# Designing an antibody against a DUF4258 domain-containing protein

The site on this DUF4258 domain-containing protein from Chlorobiaceae mixed acidic, basic and hydrophobic side chains across helices, strands and loops. The chemical problem was to cover nonpolar surface while finding partners for any charged groups cut off from water.

Target sequence: MLILTRHCKEMLEQRNIVETLVYSAVEKPDKVENHDDGTRHYLKKIDNNNKWLRIIVNVQEDPNKAVTAFFDRRLRKKV

Starting antibody Fv: VH: EVQLVQSGAEVKKPGESLRISCKGSGYTFTSAYISWVRQMPGKGLEWMGRIDPDDSDTNYSPSFQGHVTLSADKSISTAYLQWSSLKASDTAIYYCARSESSDTYILQSWGQGTLVTVSS VL: DIQMTQSPSSLSASVGDRVTITCRASQSIEYYLNWYQQKPGKAPKLLIYAAEVLRSGVPSRFSGRLSGTDFTLTISSLQPEDFATYYCQQDDDLPFTFGQGTKVEIK

In silico complex, binder last:
Amino acid sequence: MLILTRHCKEMLEQRNIVETLVYSAVEKPDKVENHDDGTRHYLKKIDNNNKWLRIIVNVQEDPNKAVTAFFDRRLRKKV
Amino acid sequence: EVQLVQSGAEVKKPGESLRISCKGSGYTFTSAYISWVRQMPGKGLEWMGRIDPDDSDTNYSPSFQGHVTLSADKSISTAYLQWSSLKASDTAIYYCARSESSDTYILQSWGQGTLVTVSS
Amino acid sequence: DIQMTQSPSSLSASVGDRVTITCRASQSIEYYLNWYQQKPGKAPKLLIYAAEVLRSGVPSRFSGRLSGTDFTLTISSLQPEDFATYYCQQDDDLPFTFGQGTKVEIK
Repeated sequence: MLILTRHCKEMLEQRNIVETLVYSAVEKPDKVENHDDGTRHYLKKIDNNNKWLRIIVNVQEDPNKAVTAFFDRRLRKKV
Repeated sequence: EVQLVQSGAEVKKPGESLRISCKGSGYTFTSAYISWVRQMPGKGLEWMGRIDPDDSDTNYSPSFQGHVTLSADKSISTAYLQWSSLKASDTAIYYCARSESSDTYILQSWGQGTLVTVSS
Repeated sequence: DIQMTQSPSSLSASVGDRVTITCRASQSIEYYLNWYQQKPGKAPKLLIYAAEVLRSGVPSRFSGRLSGTDFTLTISSLQPEDFATYYCQQDDDLPFTFGQGTKVEIK
């Protein structure tokens, strides 16, 4: 179960990222990173532009809270 | 718990060789990059370069290219910073730091630092 | 190389003050900017990454914001334990350069 913080929703609007894309990427990610600060990063490749969406989720809270999301262009060089 | 443990302080003379180490534990060593950061006495932080311990792929800051060598031995979860010929200007604290992901360069975990003193 | 110009180089402030440190990139780096805190004799500690994401366990008085190529670290109410030097670092393109640092002294 995932909720988006107010900050995350503001960032999605600024970055033109549709909220439904965030939920689908968390549900079915292409890569998951567990970070030692209590966050989990979900990565989803967006096929039509070879872009990678990164969603940063605080998993220390119940329900889990998406803190922010952005397109991470550096992943195109390695993944 | 993620830990990076560096080798102890070194006192050297100009022209001598040196290799210092950074041993990682608490994570899969080959899943993360190791960067090296220099801090000269009373100065700021300088990114020196990084190594992917999985395949030994390296990138160096132009300021350090040709002056130092980065390497790793993944069988013992250890990264190395090496000089073939030290200079007095190499006197500094050297930190290793790791990223959580092979695709990000956020320095989330840091070693305690290794003081290298080079004097005639 | 991407140059990171950090200001001020030092400041003195009283406990409870709002402190703002600025870092300017020489070119667009989007949100690929990290903030570190270093106390004397200690290794640096990551505070903020992706310009705005507060690392878990870092006090909420710390915040990061960006506008174009200008990045700010704000401490909303300075505490005695915030005496340290603060560094920004870009991680957009190699080499991943640091700012020169800002020393914060408590008066």

All structures and changes in binding described here came from computation, and none was measured. Numbering runs sequentially along each chain. Antibody residues are marked heavy or light, and unmarked residues belong to the target.

Design 1. Light E30Y and light Y32L exchanged an acid for an aromatic ring, and a ring for a branched side chain, in CDR-L1. The starting antibody could not be placed reliably on the target, so its contacts were unknown. Computed binding went down. The mutant's position was also uncertain, and the start remained the best design so far.

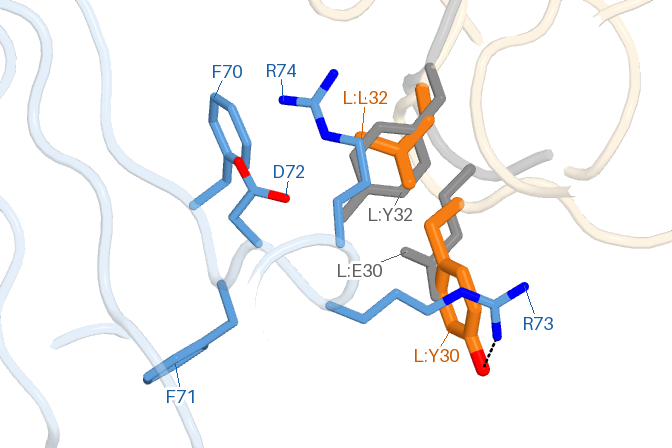
Light E30Y and light Y32L are shown with target F70 through R74, with old side chains in gray, new ones in orange and target residues in blue. Dashes in these pictures mark polar contacts in a single prediction; some don't hold up in repeat predictions, and the text doesn't count them.

Design 2. In CDR-L2, light E52R reversed a charge and light R55V removed one, both at positions without known partners. The modelled interaction got weaker. No dependable structure emerged to explain why, and both mutations were dropped.

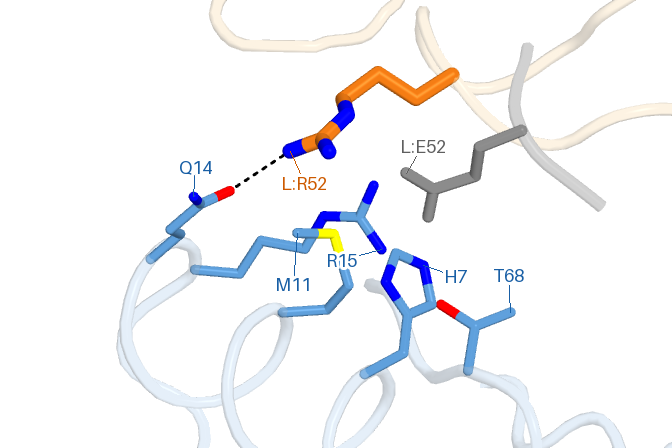
Light E52R is shown with target H7, M11, R15 and T68.

Design 3. Light Y32L was paired with light D91L, which replaced a CDR-L3 carboxylate with a hydrocarbon of similar shape. Predicted affinity decreased relative to the start. With the complex still unresolved, the loss could not be traced to either leucine.

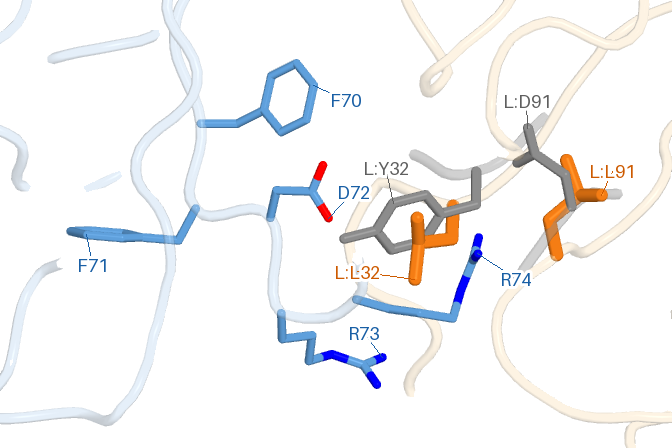
Light Y32L and light D91L appear with target F70 through R74.

Design 4. Light R55Y and light D91W put bulky aromatics in place of charged residues in CDR-L2 and CDR-L3. The pair was predicted to be damaging and was discarded. Aromatic rings often contribute to antibody interfaces, but these produced no defined binding mode.

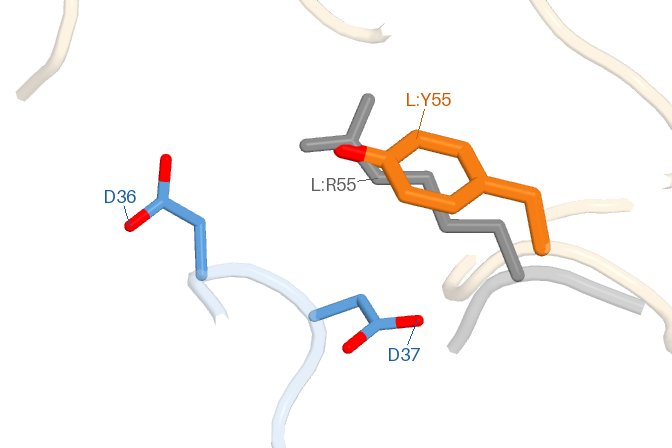
Light R55Y is drawn with target D36 and D37.

Design 5. Heavy D52E lengthened an acid in CDR-H2, while heavy E100R reversed a charge in CDR-H3. Computed binding stayed about the same. No contacts could be assigned, and the starting sequence was retained.

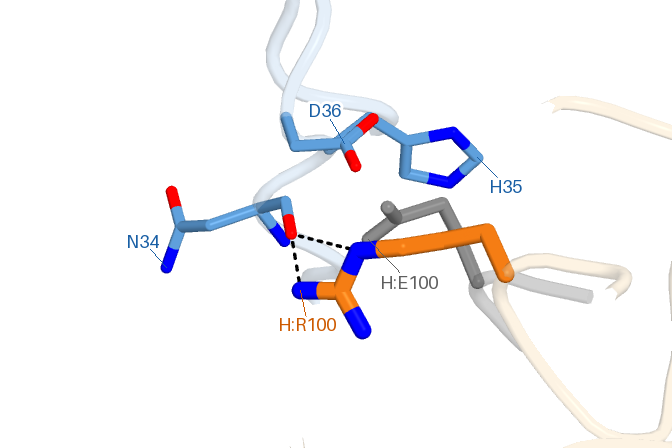
Heavy E100R is shown with target N34, H35 and D36.

Design 6. Heavy E100T removed a CDR-H3 charge, light E52D shortened a CDR-L2 acid, and light E30Y and light Y32L returned. The modelled interaction weakened, again without a reliable structure. Every design containing light Y32L had fared worse than the start, although none tested it alone.

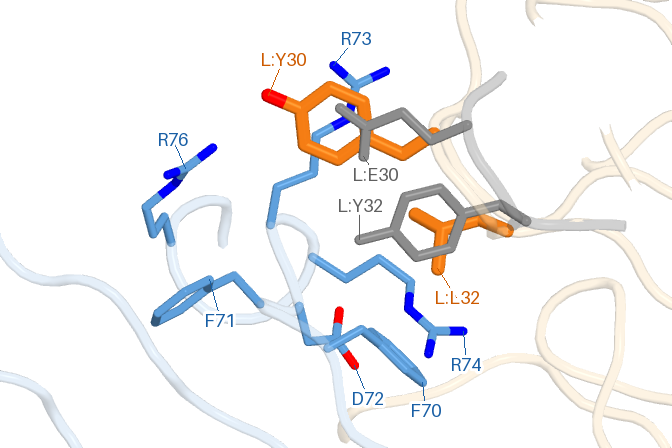
Light E30Y and light Y32L appear with target F70 through R74 and R76.

Design 7. Heavy Y105R placed a cation in CDR-H3, and light Y32F removed a CDR-L1 hydroxyl while keeping the ring. Together they were predicted to be tolerated, with no clear gain. The antibody's placement stayed uncertain, and the pair was not adopted.

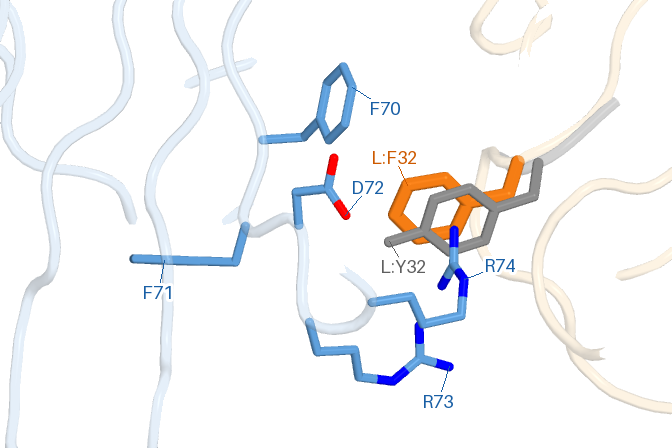
Light Y32F is drawn with target F70 through R74.

Design 8. Light Y32F was combined with light Y49N, which made a framework aromatic beside CDR-L2 small and polar. Predicted affinity fell below that of the start. Comparison with design 7 cast suspicion on light Y49N, but no trustworthy contacts were available to support that inference.

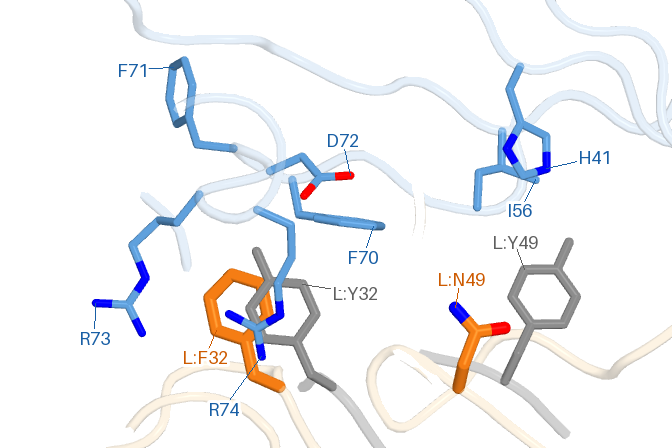
Light Y32F and light Y49N are shown with target H41, I56 and F70 through R74.

Design 9. Heavy Y33A in CDR-H1 and light Y49T in the framework each replaced a tyrosine with something smaller. Computed binding went down, and the start stayed in place. Both replacements of light Y49 had now accompanied losses, suggesting a use for its ring, though the geometry remained unknown.

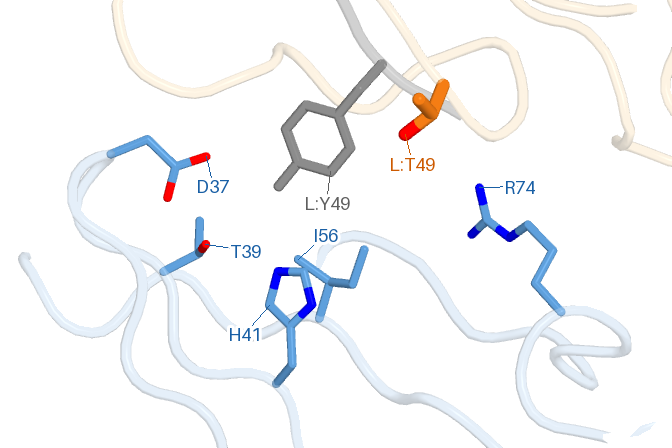
Light Y49T appears with target D37, T39, H41 and I56.

Design 10. Heavy Y33N traded the CDR-H1 ring for an amide, and heavy D103A removed a CDR-H3 carboxylate. The modelled interaction was essentially unchanged, and neither mutation was kept. Without a settled complex, this said little about either side chain's role.

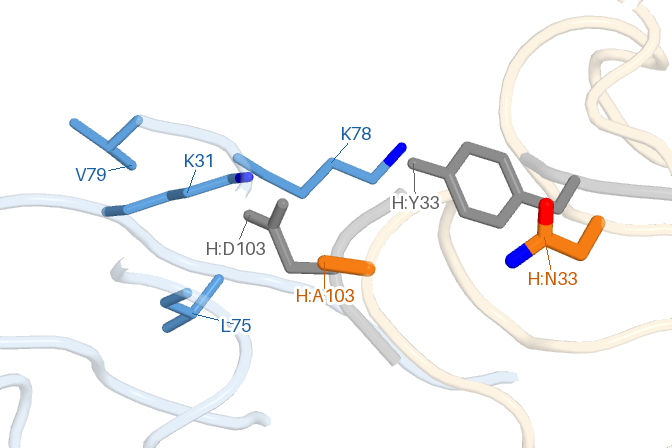
Heavy Y33N and heavy D103A are drawn with target K31, L75, K78 and V79.

Design 11. Light Y31V and light Y32F changed adjacent CDR-L1 tyrosines, whose partners were unknown, into nonpolar residues. Predicted affinity increased greatly, making this the best design so far. The antibody now took a well-defined position, with light V31 against F70 and light F32 against F70, D72 and R74. The smaller valine may have let both residues fit around the F70 ring with no hydroxyls to bury. Light Y32F had brought no gain in designs 7 and 8, which pointed to the valine or to the combination.

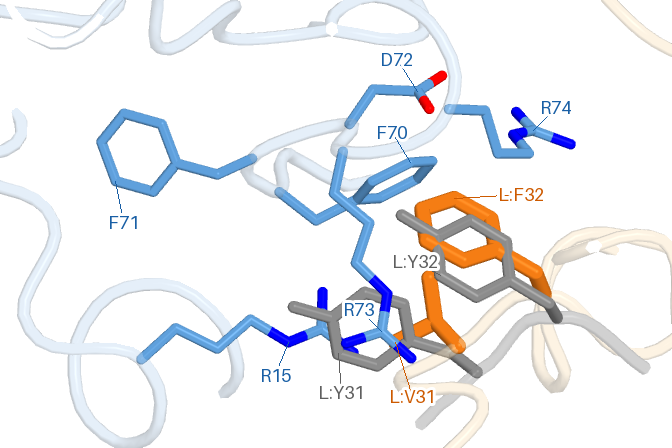
Light Y31V and light Y32F are shown with target R15 and F70 through R74.

Design 12. Heavy T104D, heavy Q108N, light V53Q and light R55K were made on design 11. Heavy T104 had grazed R54 and R74, and heavy Q108 had just reached D36. Light V53 had rested on I56, and light R55 on D37. Computed binding dropped sharply, and the set was rejected. The defined binding mode disappeared. A polar glutamine facing hydrophobic I56 was one plausible cause, but the four effects could not be separated.

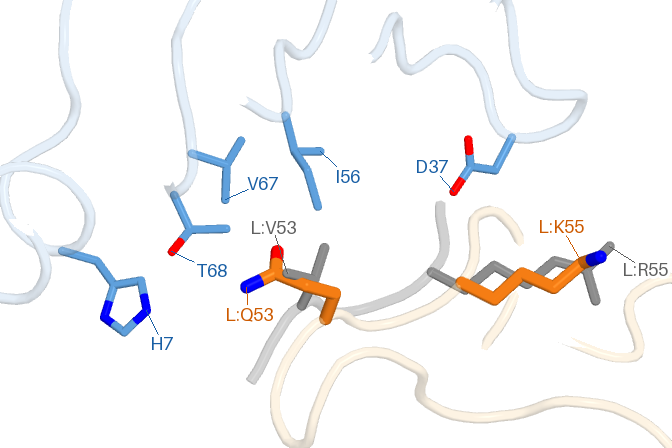
Light V53Q and light R55K appear with target H7, D37, I56, V67 and T68.

Design 13. Light S28R and light D91N altered a serine that had made a backbone hydrogen bond with R73 and an aspartate that had formed a salt bridge with R74. They were predicted to be severely damaging, so design 11 stood. The antibody again lost its clear placement. Asparagine resembles aspartate but lacks the charge that attracts R74, and an added arginine near R73 could have been repelled.

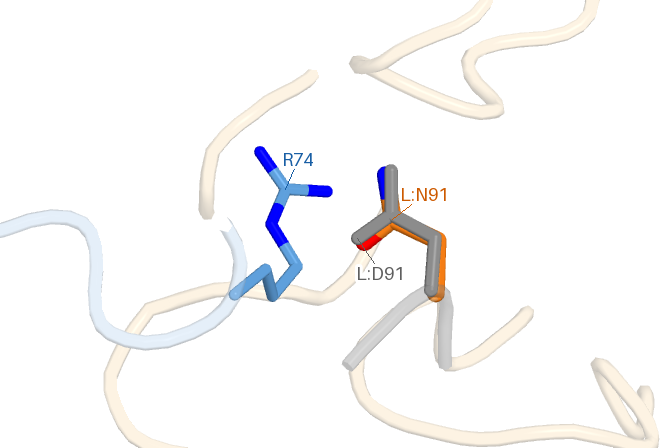
Light D91N is drawn with target R74.

Design 14. Heavy E100A and light E52D shortened two glutamates. Heavy E100 had lain against H35 and hydrogen-bonded to the backbone of D36, close to that residue's negative charge. Light E52 had touched M11, formed a salt bridge with R15 and hydrogen-bonded to T68. The modelled interaction got stronger, and both mutations were carried forward. Heavy A100 kept the H35 contact, light D52 switched to touching and hydrogen-bonding with H7, and heavy D103 lost contact with L75. Relief of repulsion near D36, the new bond to H7, or both may have outweighed the lost interactions.

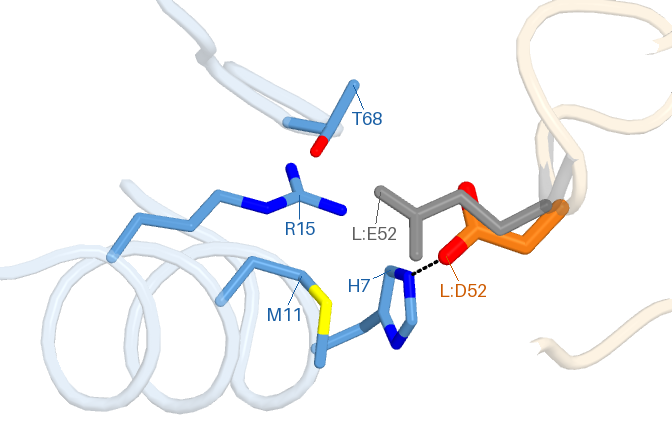
Light E52D is shown with target H7, M11, R15 and T68.

Design 15. Heavy T104S, heavy Y105F and heavy I106S in CDR-H3 came with light S56L in CDR-L2. Heavy T104 had only brushed E33, H35, R54 and R74, heavy Y105 and heavy I106 had lacked consistent contacts, and light S56 had touched D37. Predicted affinity increased over design 14, giving a new best design so far. Heavy S104 hydrogen-bonded to E33 and R54, heavy F105 lay against R74, and heavy S106 still had no regular partner. Light L56 spread over D37, G38, T39 and N58 and made a backbone hydrogen bond with D37. Elsewhere, heavy D103 regained L75 and added a backbone hydrogen bond with R54, heavy S109 hydrogen-bonded to D36, and light Y49 lost its hydrogen bond to D37. Better seating of CDR-H3 and the leucine's broader coverage were both plausible contributors.

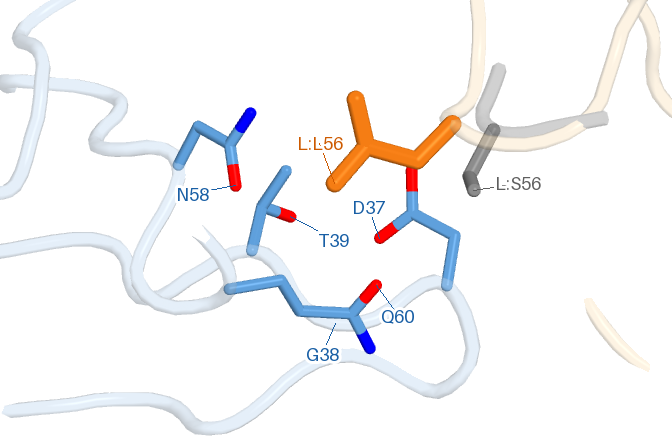
Light S56L appears with target D37, G38, T39, N58 and Q60.

Design 16. Heavy F105D and light D91I changed partners of R74. The phenylalanine had leaned on it, while the aspartate had held it through a salt bridge and a backbone hydrogen bond. Computed binding fell far below that of design 15, which was retained. Both new residues scarcely reached R74. Heavy S104 lost its bonds to E33 and R54, and heavy D103 its bond to R54, although light V53 gained contact with T68. An acid on the heavy chain apparently could not replace the original arrangement of ring and carboxylate.

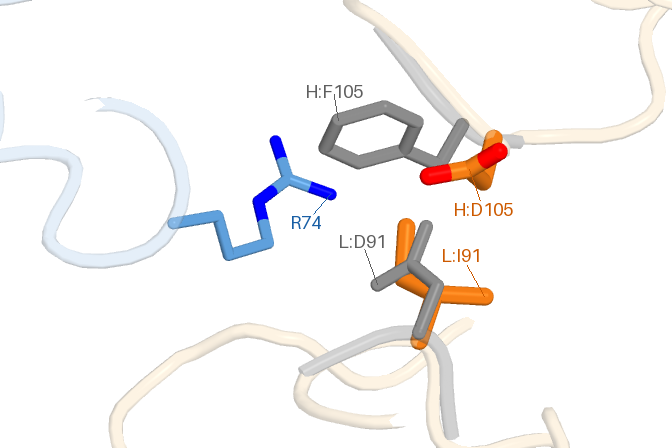
Heavy F105D and light D91I are drawn with target R74.

Design 17. Heavy D103P and light D52S removed two acids. Heavy D103 had formed salt bridges with K31 and K78 besides contacting R54 and L75, though it sat near the like charge of E33. Light D52 had hydrogen-bonded to H7. The modelled interaction became much weaker, and the pair was dropped. The proline kept L75 and made a backbone hydrogen bond with R74, but the salt bridges vanished and light S52 only skimmed H7. Heavy S101 also let go of E33, and heavy S102 of K78. Lost charge pairing and proline's constrained backbone may both have contributed.

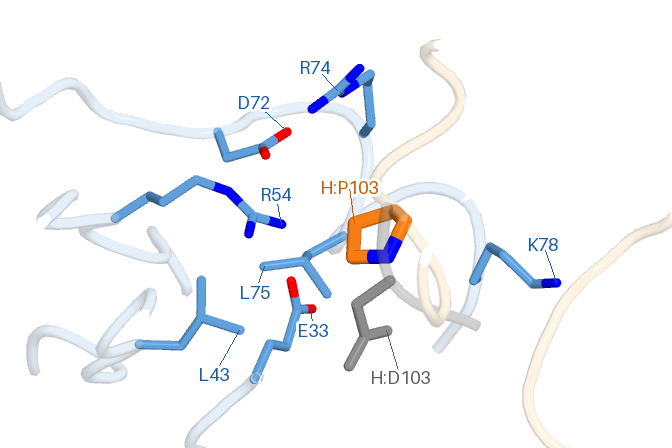
Heavy D103P is shown with target E33, R54, R74, L75 and K78.

Design 15 was the best overall, with a confidently modelled interface and far stronger predicted binding than the start. It carried light Y31V, light Y32F, light E52D, light S56L, heavy E100A, heavy T104S, heavy Y105F and heavy I106S.

Final sequence: VH: EVQLVQSGAEVKKPGESLRISCKGSGYTFTSAYISWVRQMPGKGLEWMGRIDPDDSDTNYSPSFQGHVTLSADKSISTAYLQWSSLKASDTAIYYCARSASSDSFSLQSWGQGTLVTVSS VL: DIQMTQSPSSLSASVGDRVTITCRASQSIEVFLNWYQQKPGKAPKLLIYAADVLRLGVPSRFSGRLSGTDFTLTISSLQPEDFATYYCQQDDDLPFTFGQGTKVEIK

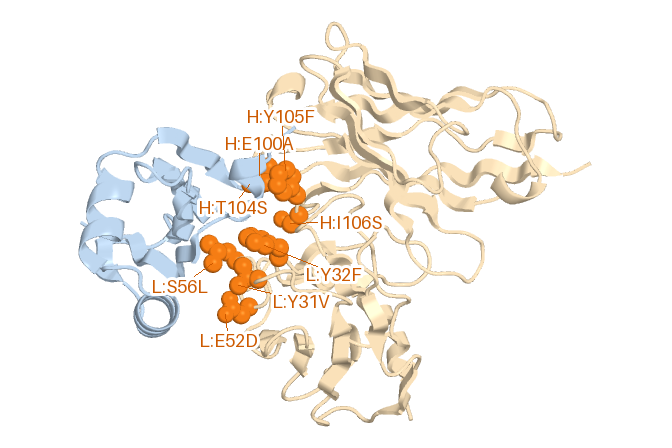
The final complex shows the target in pale blue, the antibody in pale orange and side chains that differ from the start as orange spheres.

Because mutations always came in groups, preferences at single positions remained inferences. The predictions favored nonpolar side chains around F70, with valine at light 31 and phenylalanine at light 32. They favored acids facing the target's basic residues: light E30 and light D92 at R73, light D91 at R74 alongside the ring of heavy F105, and heavy D103 at K31 and K78.

Along the strands and adjoining loop, the predictions favored light Y49 and light V53 over I56, leucine at light 56 across D37 to T39, a small neutral residue at heavy 100 near D36, and a small hydroxyl side chain at heavy 104 for E33 and R54. A short acid at light 52 suited H7. They argued against stripping the charge from light 91, putting proline at heavy 103, removing the ring at light 49 or presenting a polar side chain to I56 from light 53.